Fitting a two-helix minibinder against a β-sheet

A β-sheet asks a helical binder to do two kinds of chemistry at once. Its greasy and aromatic side chains offer surface to cover, while its exposed backbone and charged groups give up water only at a cost. Here the sheet and a neighboring helix belonged to an alpha-isopropylmalate synthase regulatory domain-containing protein from Acrocarpospora phusangensis.

The target sequence was: EYLGRNEGVGLVAIRAVSGGGAIPDFVAADIRLGDRVTRLEGSGNGPVSAFIDALATIGIEVSVLDYAEHAMSAGSDARAAAYVECRIGERVRWGVGIDTSALAASLQAVLSAVGRATAVLPVRTGASR

The 63-residue starting binder was: MSKSSESEEDAEDLREFKREAREAYPDLARQVGDDDLIFAIVYVLLVSYMYQKMLERRRERQQ

Co-folded model of the target and the binder:
Amino acid sequence: EYLGRNEGVGLVAIRAVSGGGAIPDFVAADIRLGDRVTRLEGSGNGPVSAFIDALATIGIEVSVLDYAEHAMSAGSDARAAAYVECRIGERVRWGVGIDTSALAASLQAVLSAVGRATAVLPVRTGASR
Amino acid sequence: MSKSSESEEDAEDLREFKREAREAYPDLARQVGDDDLIFAIVYVLLVSYMYQKMLERRRERQQ
Repeated sequence: EYLGRNEGVGLVAIRAVSGGGAIPDFVAADIRLGDRVTRLEGSGNGPVSAFIDALATIGIEVSVLDYAEHAMSAGSDARAAAYVECRIGERVRWGVGIDTSALAASLQAVLSAVGRATAVLPVRTGASR
Repeated sequence: MSKSSESEEDAEDLREFKREAREAYPDLARQVGDDDLIFAIVYVLLVSYMYQKMLERRRERQQ
């Protein structure tokens, strides 16, 4: 692969299932960690919380401190921009994501903050729930 | 001519802004590609949100 390909963490694919009512949401995501794509799964009180749960399974602990979002243009196919303030370990970083899906934009923003807070960590193989 | 000179200076300022912002947020640069206007808008908003939160936290500590 190219020099500099180990540039952080990115979102490759996402599937989310709303739990409805008291049932938790579920997220399955493929994320890029350096030069590797890894599939993660998690659950929680919303798809962002479920995604954070999924990240914890590989040793990436994130807390969302604040968030904002807006449409990039008026229109039915407008892209959304999401801005998320995250604590990752001892660091606080804002991340940003842009996508036609507001959920995908939010998760990209979380990964943006993770990548900015620390080097992409090859999480421990064998990390389990 | 002075209009042309101002445009040239503005172009240089924009290039430096883009370079610095792309170094700070390479993930954003990857997501938007070469769309300089969208990059600038999103980056400015990002910095604005960061600033607002820093001010809110400063107020909380002074109370």

All structures and binding effects described here were computed, not measured.

At the start, the binder's first helix lay along the target's strand from Trp94 to Ile98 and reached its helical residues Ser112 and Arg116. The second crossed the sheet from the target's Met72 over Tyr83 to Asp66 and Glu85. Each variant was made by mutating the reference, the best binder up to that point.

1. The Asp36→Pro variant was predicted to associate with the target more readily than the starting design, and became the reference. Neither residue, early in the second helix, made a steady target contact, so any effect was probably indirect. Elsewhere, the binder's Glu20 gained a hydrogen bond to the backbone of target Trp94, and its Asp27 and Asp35 formed salt bridges with target Arg116 and Arg79, respectively.

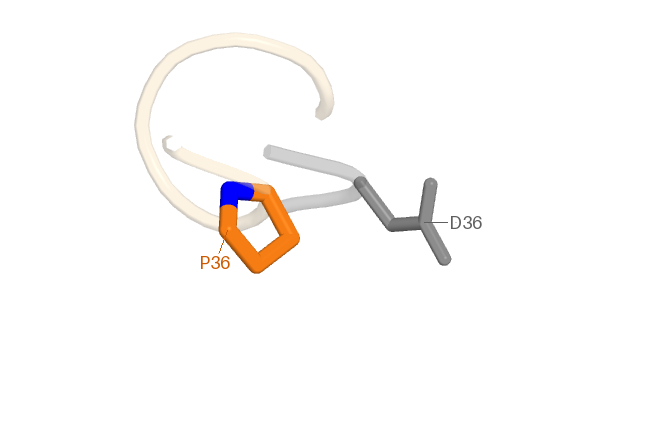
Asp36→Pro, with the old side chain gray and the new one orange; target residues, blue in these close-ups, are too distant to appear. Only one of the repeated predictions is pictured each time, with dashes for its possible hydrogen bonds; the text counts only contacts that most of the models share.

2. According to the prediction, Glu20→Gln with Tyr49→Arg bound worse than the reference. In the first helix, Gln20 lost the backbone hydrogen bond to target Trp94. In the second, Arg49 paired with the target's Asp66 but gave up tyrosine's packing against its Tyr83. Either loss could have mattered.

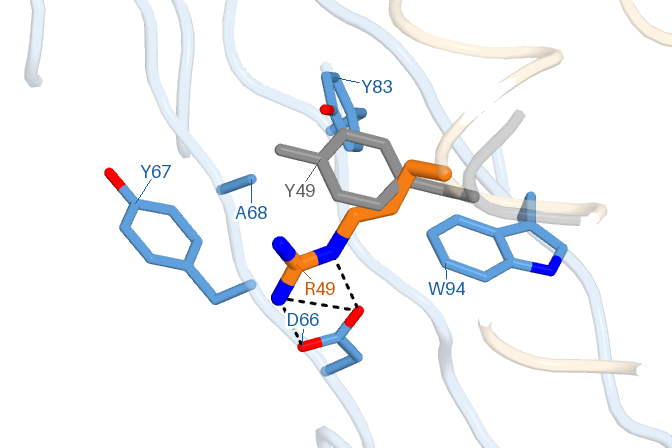
Tyr49→Arg beside target Asp66, Ala68, Tyr83 and Trp94.

3. Asp27→Glu with Lys53→Arg was predicted to enhance affinity, and both were carried forward. The longer Glu27 kept a hydrogen bond to the target's Ser112 and reached its Trp94, while the salt bridge to target Arg116 passed to the binder's Glu23. Arg53, like the lysine, bridged the target's Asp66 and Glu85. Its broad guanidinium group may have suited that acidic pair, but neither mutation was tested alone.

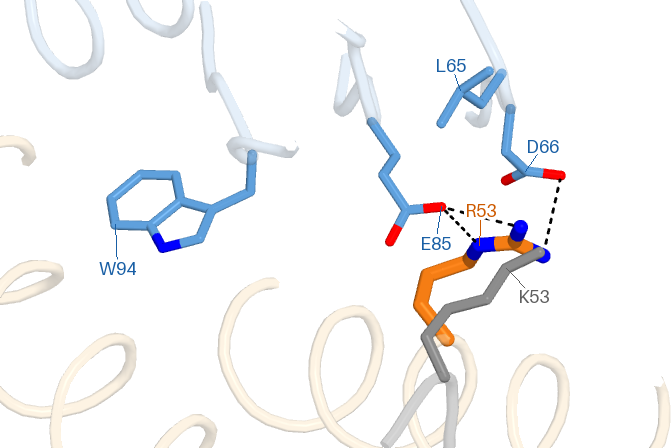
Lys53→Arg beside target Asp66, Glu85 and Trp94.

4. As for Gln31→Leu with Ile41→Glu, the modelled binder ended up binding far worse. Gln31 had hydrogen-bonded to the backbone of the target's Val96 and Ile98, which leucine's hydrocarbon side chain cannot do. Glu41 gained a hydrogen bond to target Ser73, but the pair may have cost more by leaving that backbone without a partner.

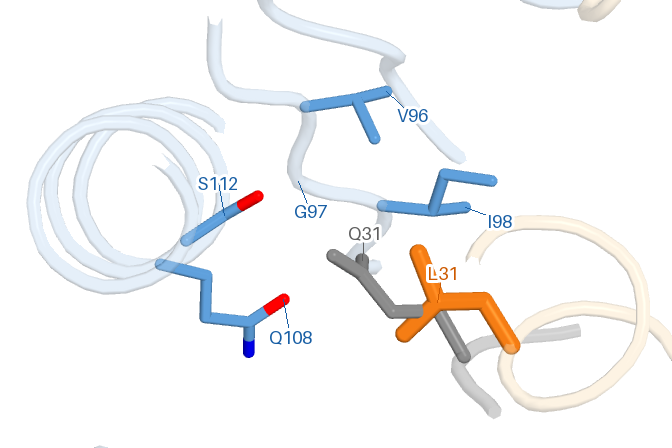
Gln31→Leu beside target Val96, Gly97 and Ile98.

5. Arg30→Gln seemed to hurt predicted binding badly. Both side chains only grazed the target's N-terminal region, so their own contacts did not explain it. The binder's Glu20 did lose its hold on target Trp94 and Arg116, which suggested a shift in the first helix.

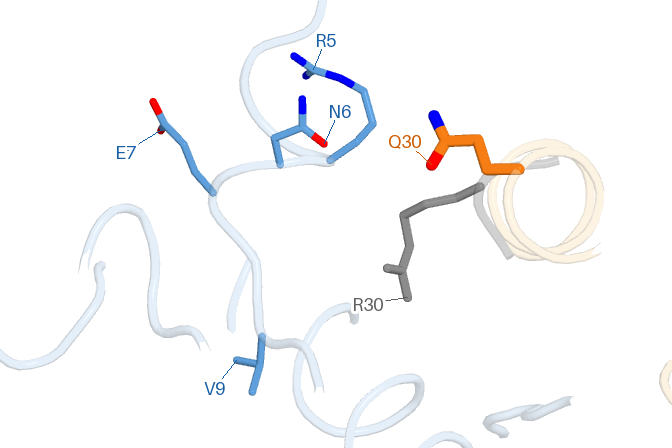
Arg30→Gln near target Arg5, Asn6 and Val9.

6. For Glu20→Gln, Ala24→Leu and Arg30→Glu together, the predicted call was enhanced binding, and this variant became the reference. Gln20, whose amide both donates and accepts hydrogen bonds, engaged the backbone of target Val92 and Trp94 as well as target Arg116. Leu24 lay against that arginine, whereas alanine had touched the tryptophan. Glu30 remained peripheral, and the binder's Glu16 gained a salt bridge to target Arg93. Gln20 had made no such bonds in variant 2, so its value probably depended on its surroundings.

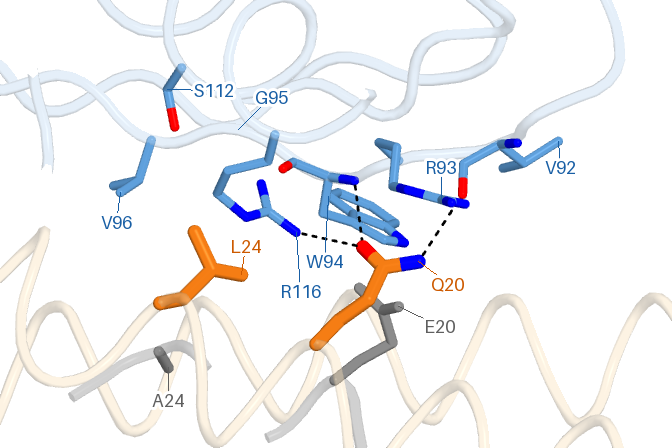
Glu20→Gln and Ala24→Leu beside target Val92, Arg93, Trp94 and Arg116.

7. The variant with Pro26→Val, Leu28→Val and Arg53→Ser was expected to associate less readily than the reference. Val26 lost proline's contact with target Arg5, and the shorter Val28 reached target Val96 but no longer Ile98. Ser53 offered one hydrogen bond to target Glu85 in place of two salt bridges. All three mutations thinned the interface, so blame could not be assigned.

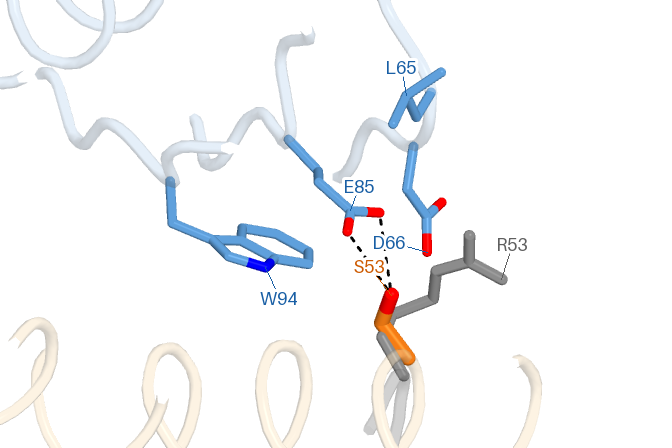
Arg53→Ser beside target Asp66, Glu85 and Trp94.

8. The prediction had Val32→Arg, Ile38→Thr and Leu45→Lys together binding worse. Arg32 hydrogen-bonded to the backbone of target Ile98 but brought a positive charge close to target Arg79. Thr38 kept contact with the target's Met72 and added a hydrogen bond to that same arginine. Lys45 lay on the target's His70 and Tyr83, as leucine had. Repulsion and the cost of shielding a lysine from water were both plausible causes.

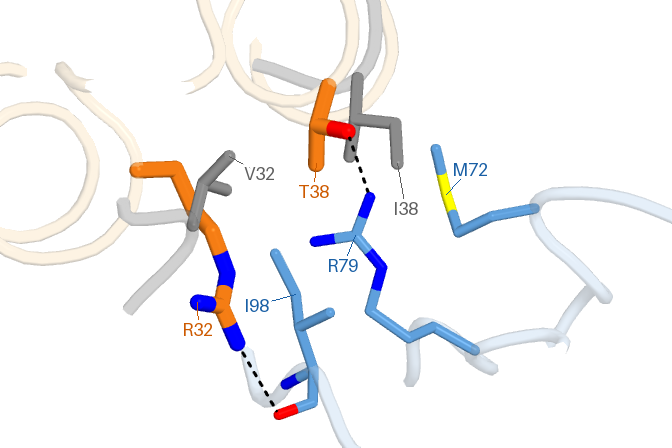
Ile38→Thr and Val32→Arg near target Met72, Arg79 and Ile98.

9. Ile41→Glu with Tyr49→Arg was predicted to reduce affinity sharply. Ile41 had made no steady contact, whereas glutamate touched the target's His70 and Met72 and hydrogen-bonded to its Ser73 backbone. Arg49 again traded target Tyr83 for Asp66. The binder's Leu28 and Gln31 both let go of target Ile98, so the new contacts may have come at the first helix's expense.

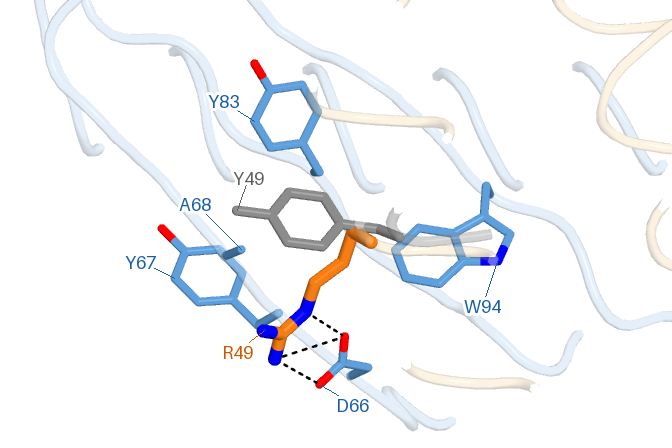
Tyr49→Arg beside target Asp66, Ala68, Tyr83 and Trp94.

10. With Glu16→Asp, Gln31→Glu and Val42→Ile, the binder ended up a worse predicted partner. Asp16 kept the salt bridge to target Arg93, and Ile42 stayed on target Tyr83 while exchanging Ile98 for Met72. Glu31 lost both hydrogen bonds to the target's backbone. A carboxylate cannot donate to a backbone carbonyl as an amide can, making this the likeliest culprit.

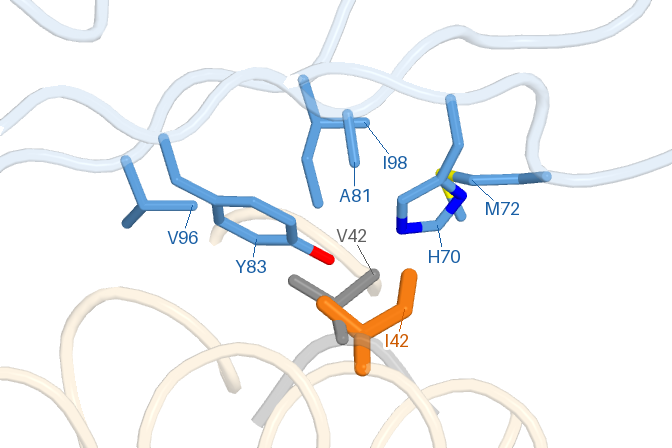
Val42→Ile among target Met72, Tyr83, Val96 and Ile98.

11. Gln20→His appeared to hurt binding in the model. Histidine rested against the target's Arg93 and Trp94 but made none of glutamine's hydrogen bonds, and the binder's Glu16 lost its salt bridge. This lone mutation suggested that a rigid ring could not place its polar atoms where the flexible amide had.

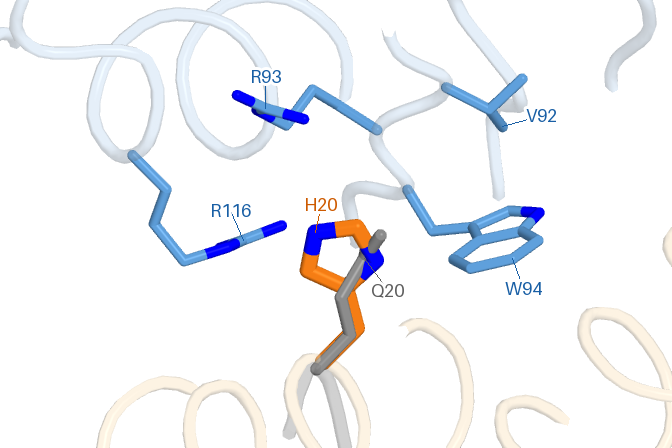
Gln20→His beside target Val92, Arg93, Trp94 and Arg116.

12. The computed verdict on Glu27→Asp, Ile38→Lys and Tyr49→Trp was essentially unchanged binding, so the reference stayed. Asp27 still hydrogen-bonded to target Ser112, and Lys38 still touched target Met72. Trp49 kept tyrosine's partners and spread onto the target's Asp66, Tyr67, Val84 and Glu85. The sheet evidently had room for a larger ring, though the combination brought no predicted gain.

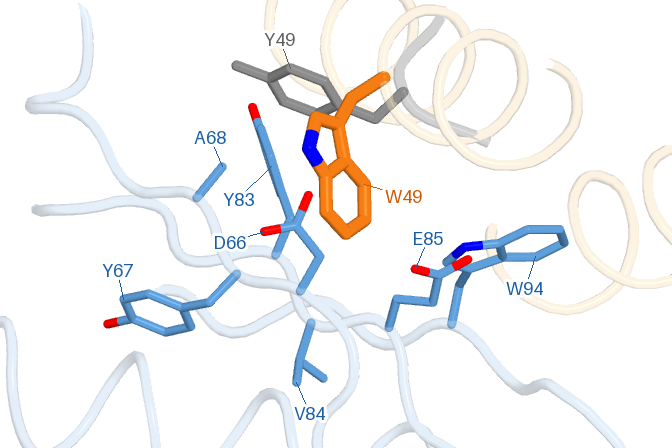
Tyr49→Trp over target Asp66, Ala68, Tyr83, Glu85 and Trp94.

13. The Leu45→Val and Tyr49→Arg variant was predicted to associate about as readily as the reference, and was not kept. Val45 held the target's Tyr83 but lost its His70. Arg49 paired with target Asp66, while the binder's Arg53 lost that partner, so one salt bridge replaced another. An aromatic ring at position 49 was apparently dispensable in this setting.

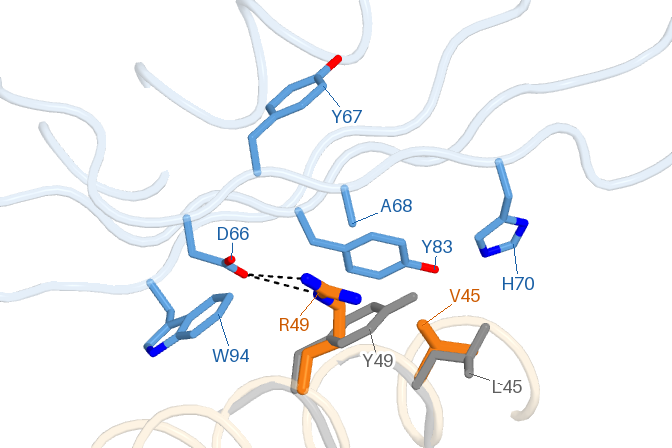
Tyr49→Arg and Leu45→Val near target Asp66, His70, Tyr83 and Trp94.

14. According to the prediction, Gln31→Leu with Arg53→Met bound far worse. This time Leu31 sat against the target's Val96 and Ile98, though without the hydrogen bonds. Met53 retained contact with target Asp66 and Trp94 but could form no salt bridge. Hydrocarbon contact seemed a poor substitute for polar pairing, although the two losses could not be separated.

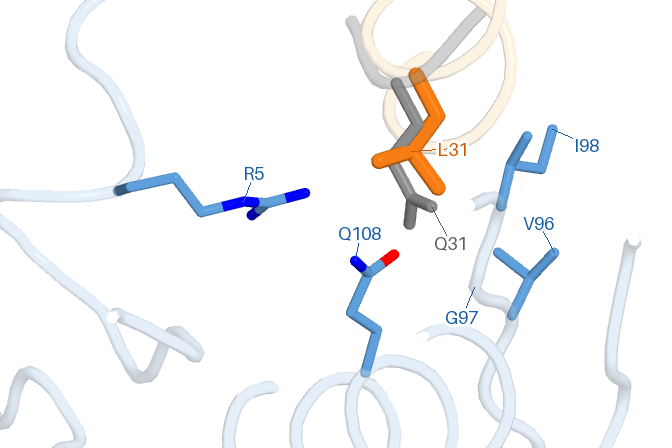
Gln31→Leu beside target Val96, Gly97 and Ile98.

15. Gln20→Asp, Glu30→Arg and Tyr49→Arg together were predicted to reduce affinity. Asp20 formed a salt bridge with target Arg116 and kept the backbone bond to target Trp94, but lost the one to Val92. Arg30 made no steady contact. Arg49 bonded to the target's Asp66 and Tyr67 backbone, again displacing the salt bridge from the binder's Arg53. Since Arg49 had been tolerated in variant 13, the other mutations may have contributed.

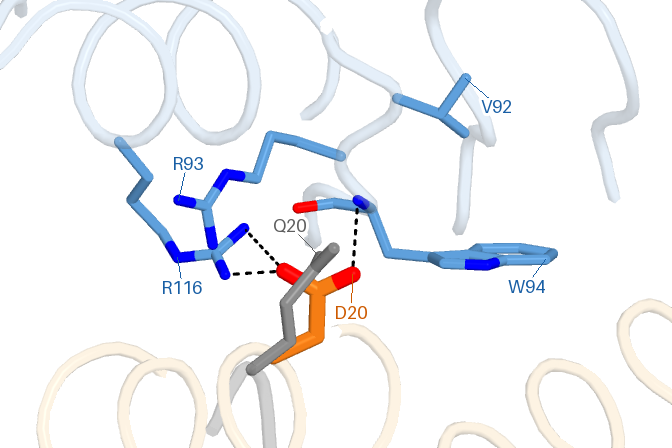
Gln20→Asp beside target Val92, Arg93, Trp94 and Arg116.

16. As for Ile38→Leu, modelled binding ended up about where it had been, and isoleucine stayed. Leucine kept the contact with the target's Met72 and added one with its Arg79. Both lie in loops, which may have made the exact side-chain shape unimportant.

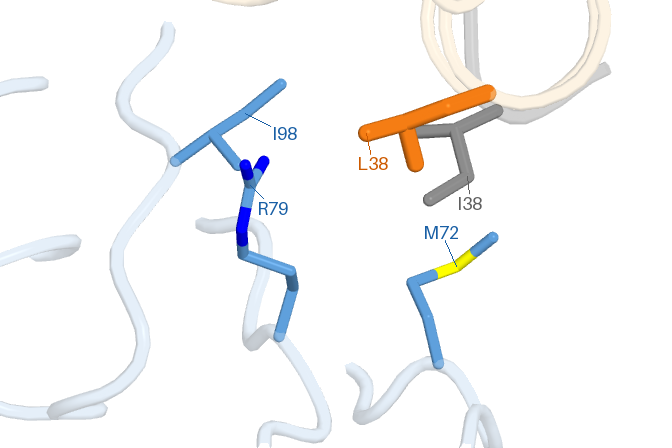
Ile38→Leu beside target Met72, Arg79 and Ile98.

17. Glu30→Asp seemed to do little to predicted binding, and was not adopted. Glutamate had only brushed the target's Arg5 and Asn6, and the shorter aspartate made no steady contact. With the charge preserved, there was probably little to lose.

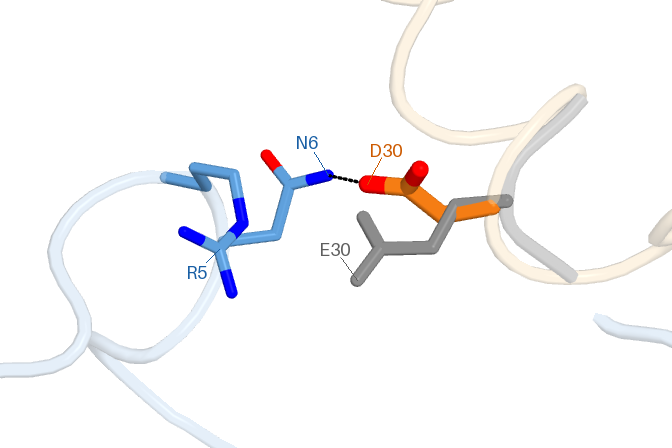
Glu30→Asp near target Arg5 and Asn6.

18. For Glu23→Ala, the predicted call was no real change, leaving the reference in place. Alanine gave up the salt bridge to target Arg116. Exposed ion pairs compete with water, which may explain why this one counted for so little.

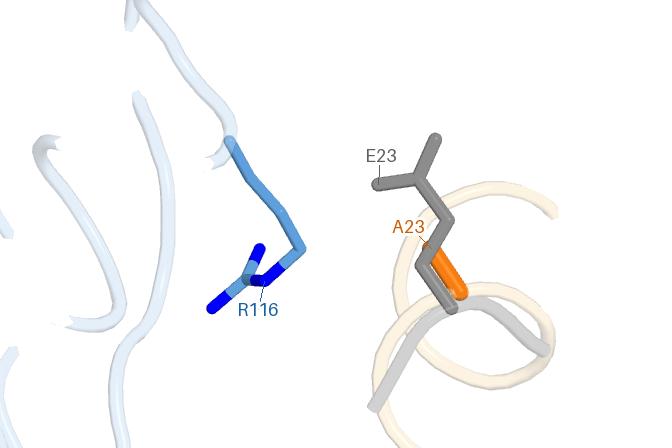
Glu23→Ala beside target Arg116.

The best design overall was variant 6, carrying Glu20→Gln, Ala24→Leu, Asp27→Glu, Arg30→Glu, Asp36→Pro and Lys53→Arg. It was predicted to bind far better than the starting design, with a confidently modelled interface.

Its sequence was: MSKSSESEEDAEDLREFKRQARELYPELAEQVGDDPLIFAIVYVLLVSYMYQRMLERRRERQQ

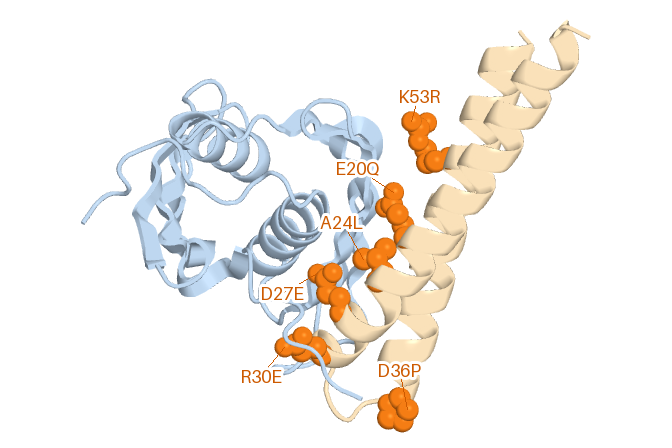
The final complex, with the target pale blue, the binder pale orange and the side chains that differ from the start as orange spheres.

The predictions favored a first helix with amides facing the target's exposed backbone: Gln20 for target Val92 and Trp94, and Gln31 for target Val96 and Ile98, with Leu28 packed alongside. Every variant that replaced either glutamine fared worse, although only Gln20→His did so in isolation. An acid of either length at binder position 27 reached target Ser112.

On the second helix, they favored hydrophobic side chains at 42, 45, 46 and 50 over the target's Tyr83 and Trp94, and a basic residue at 53 for its Asp66 and Glu85. Position 49 accepted tyrosine or tryptophan, whereas arginine never appeared in an improved variant. Positions 23 and 38 were forgiving, while Pro36 and position 30 showed that residues with little or no target contact could still matter.

The predictions argued against swapping the glutamines for greasy, acidic or ring-bearing side chains, removing the charge at 53, or placing glutamine at 30. More tentatively, since these mutations always came with others, they disfavored glutamate at 41 and a positive charge at 32 beside the target's Arg79.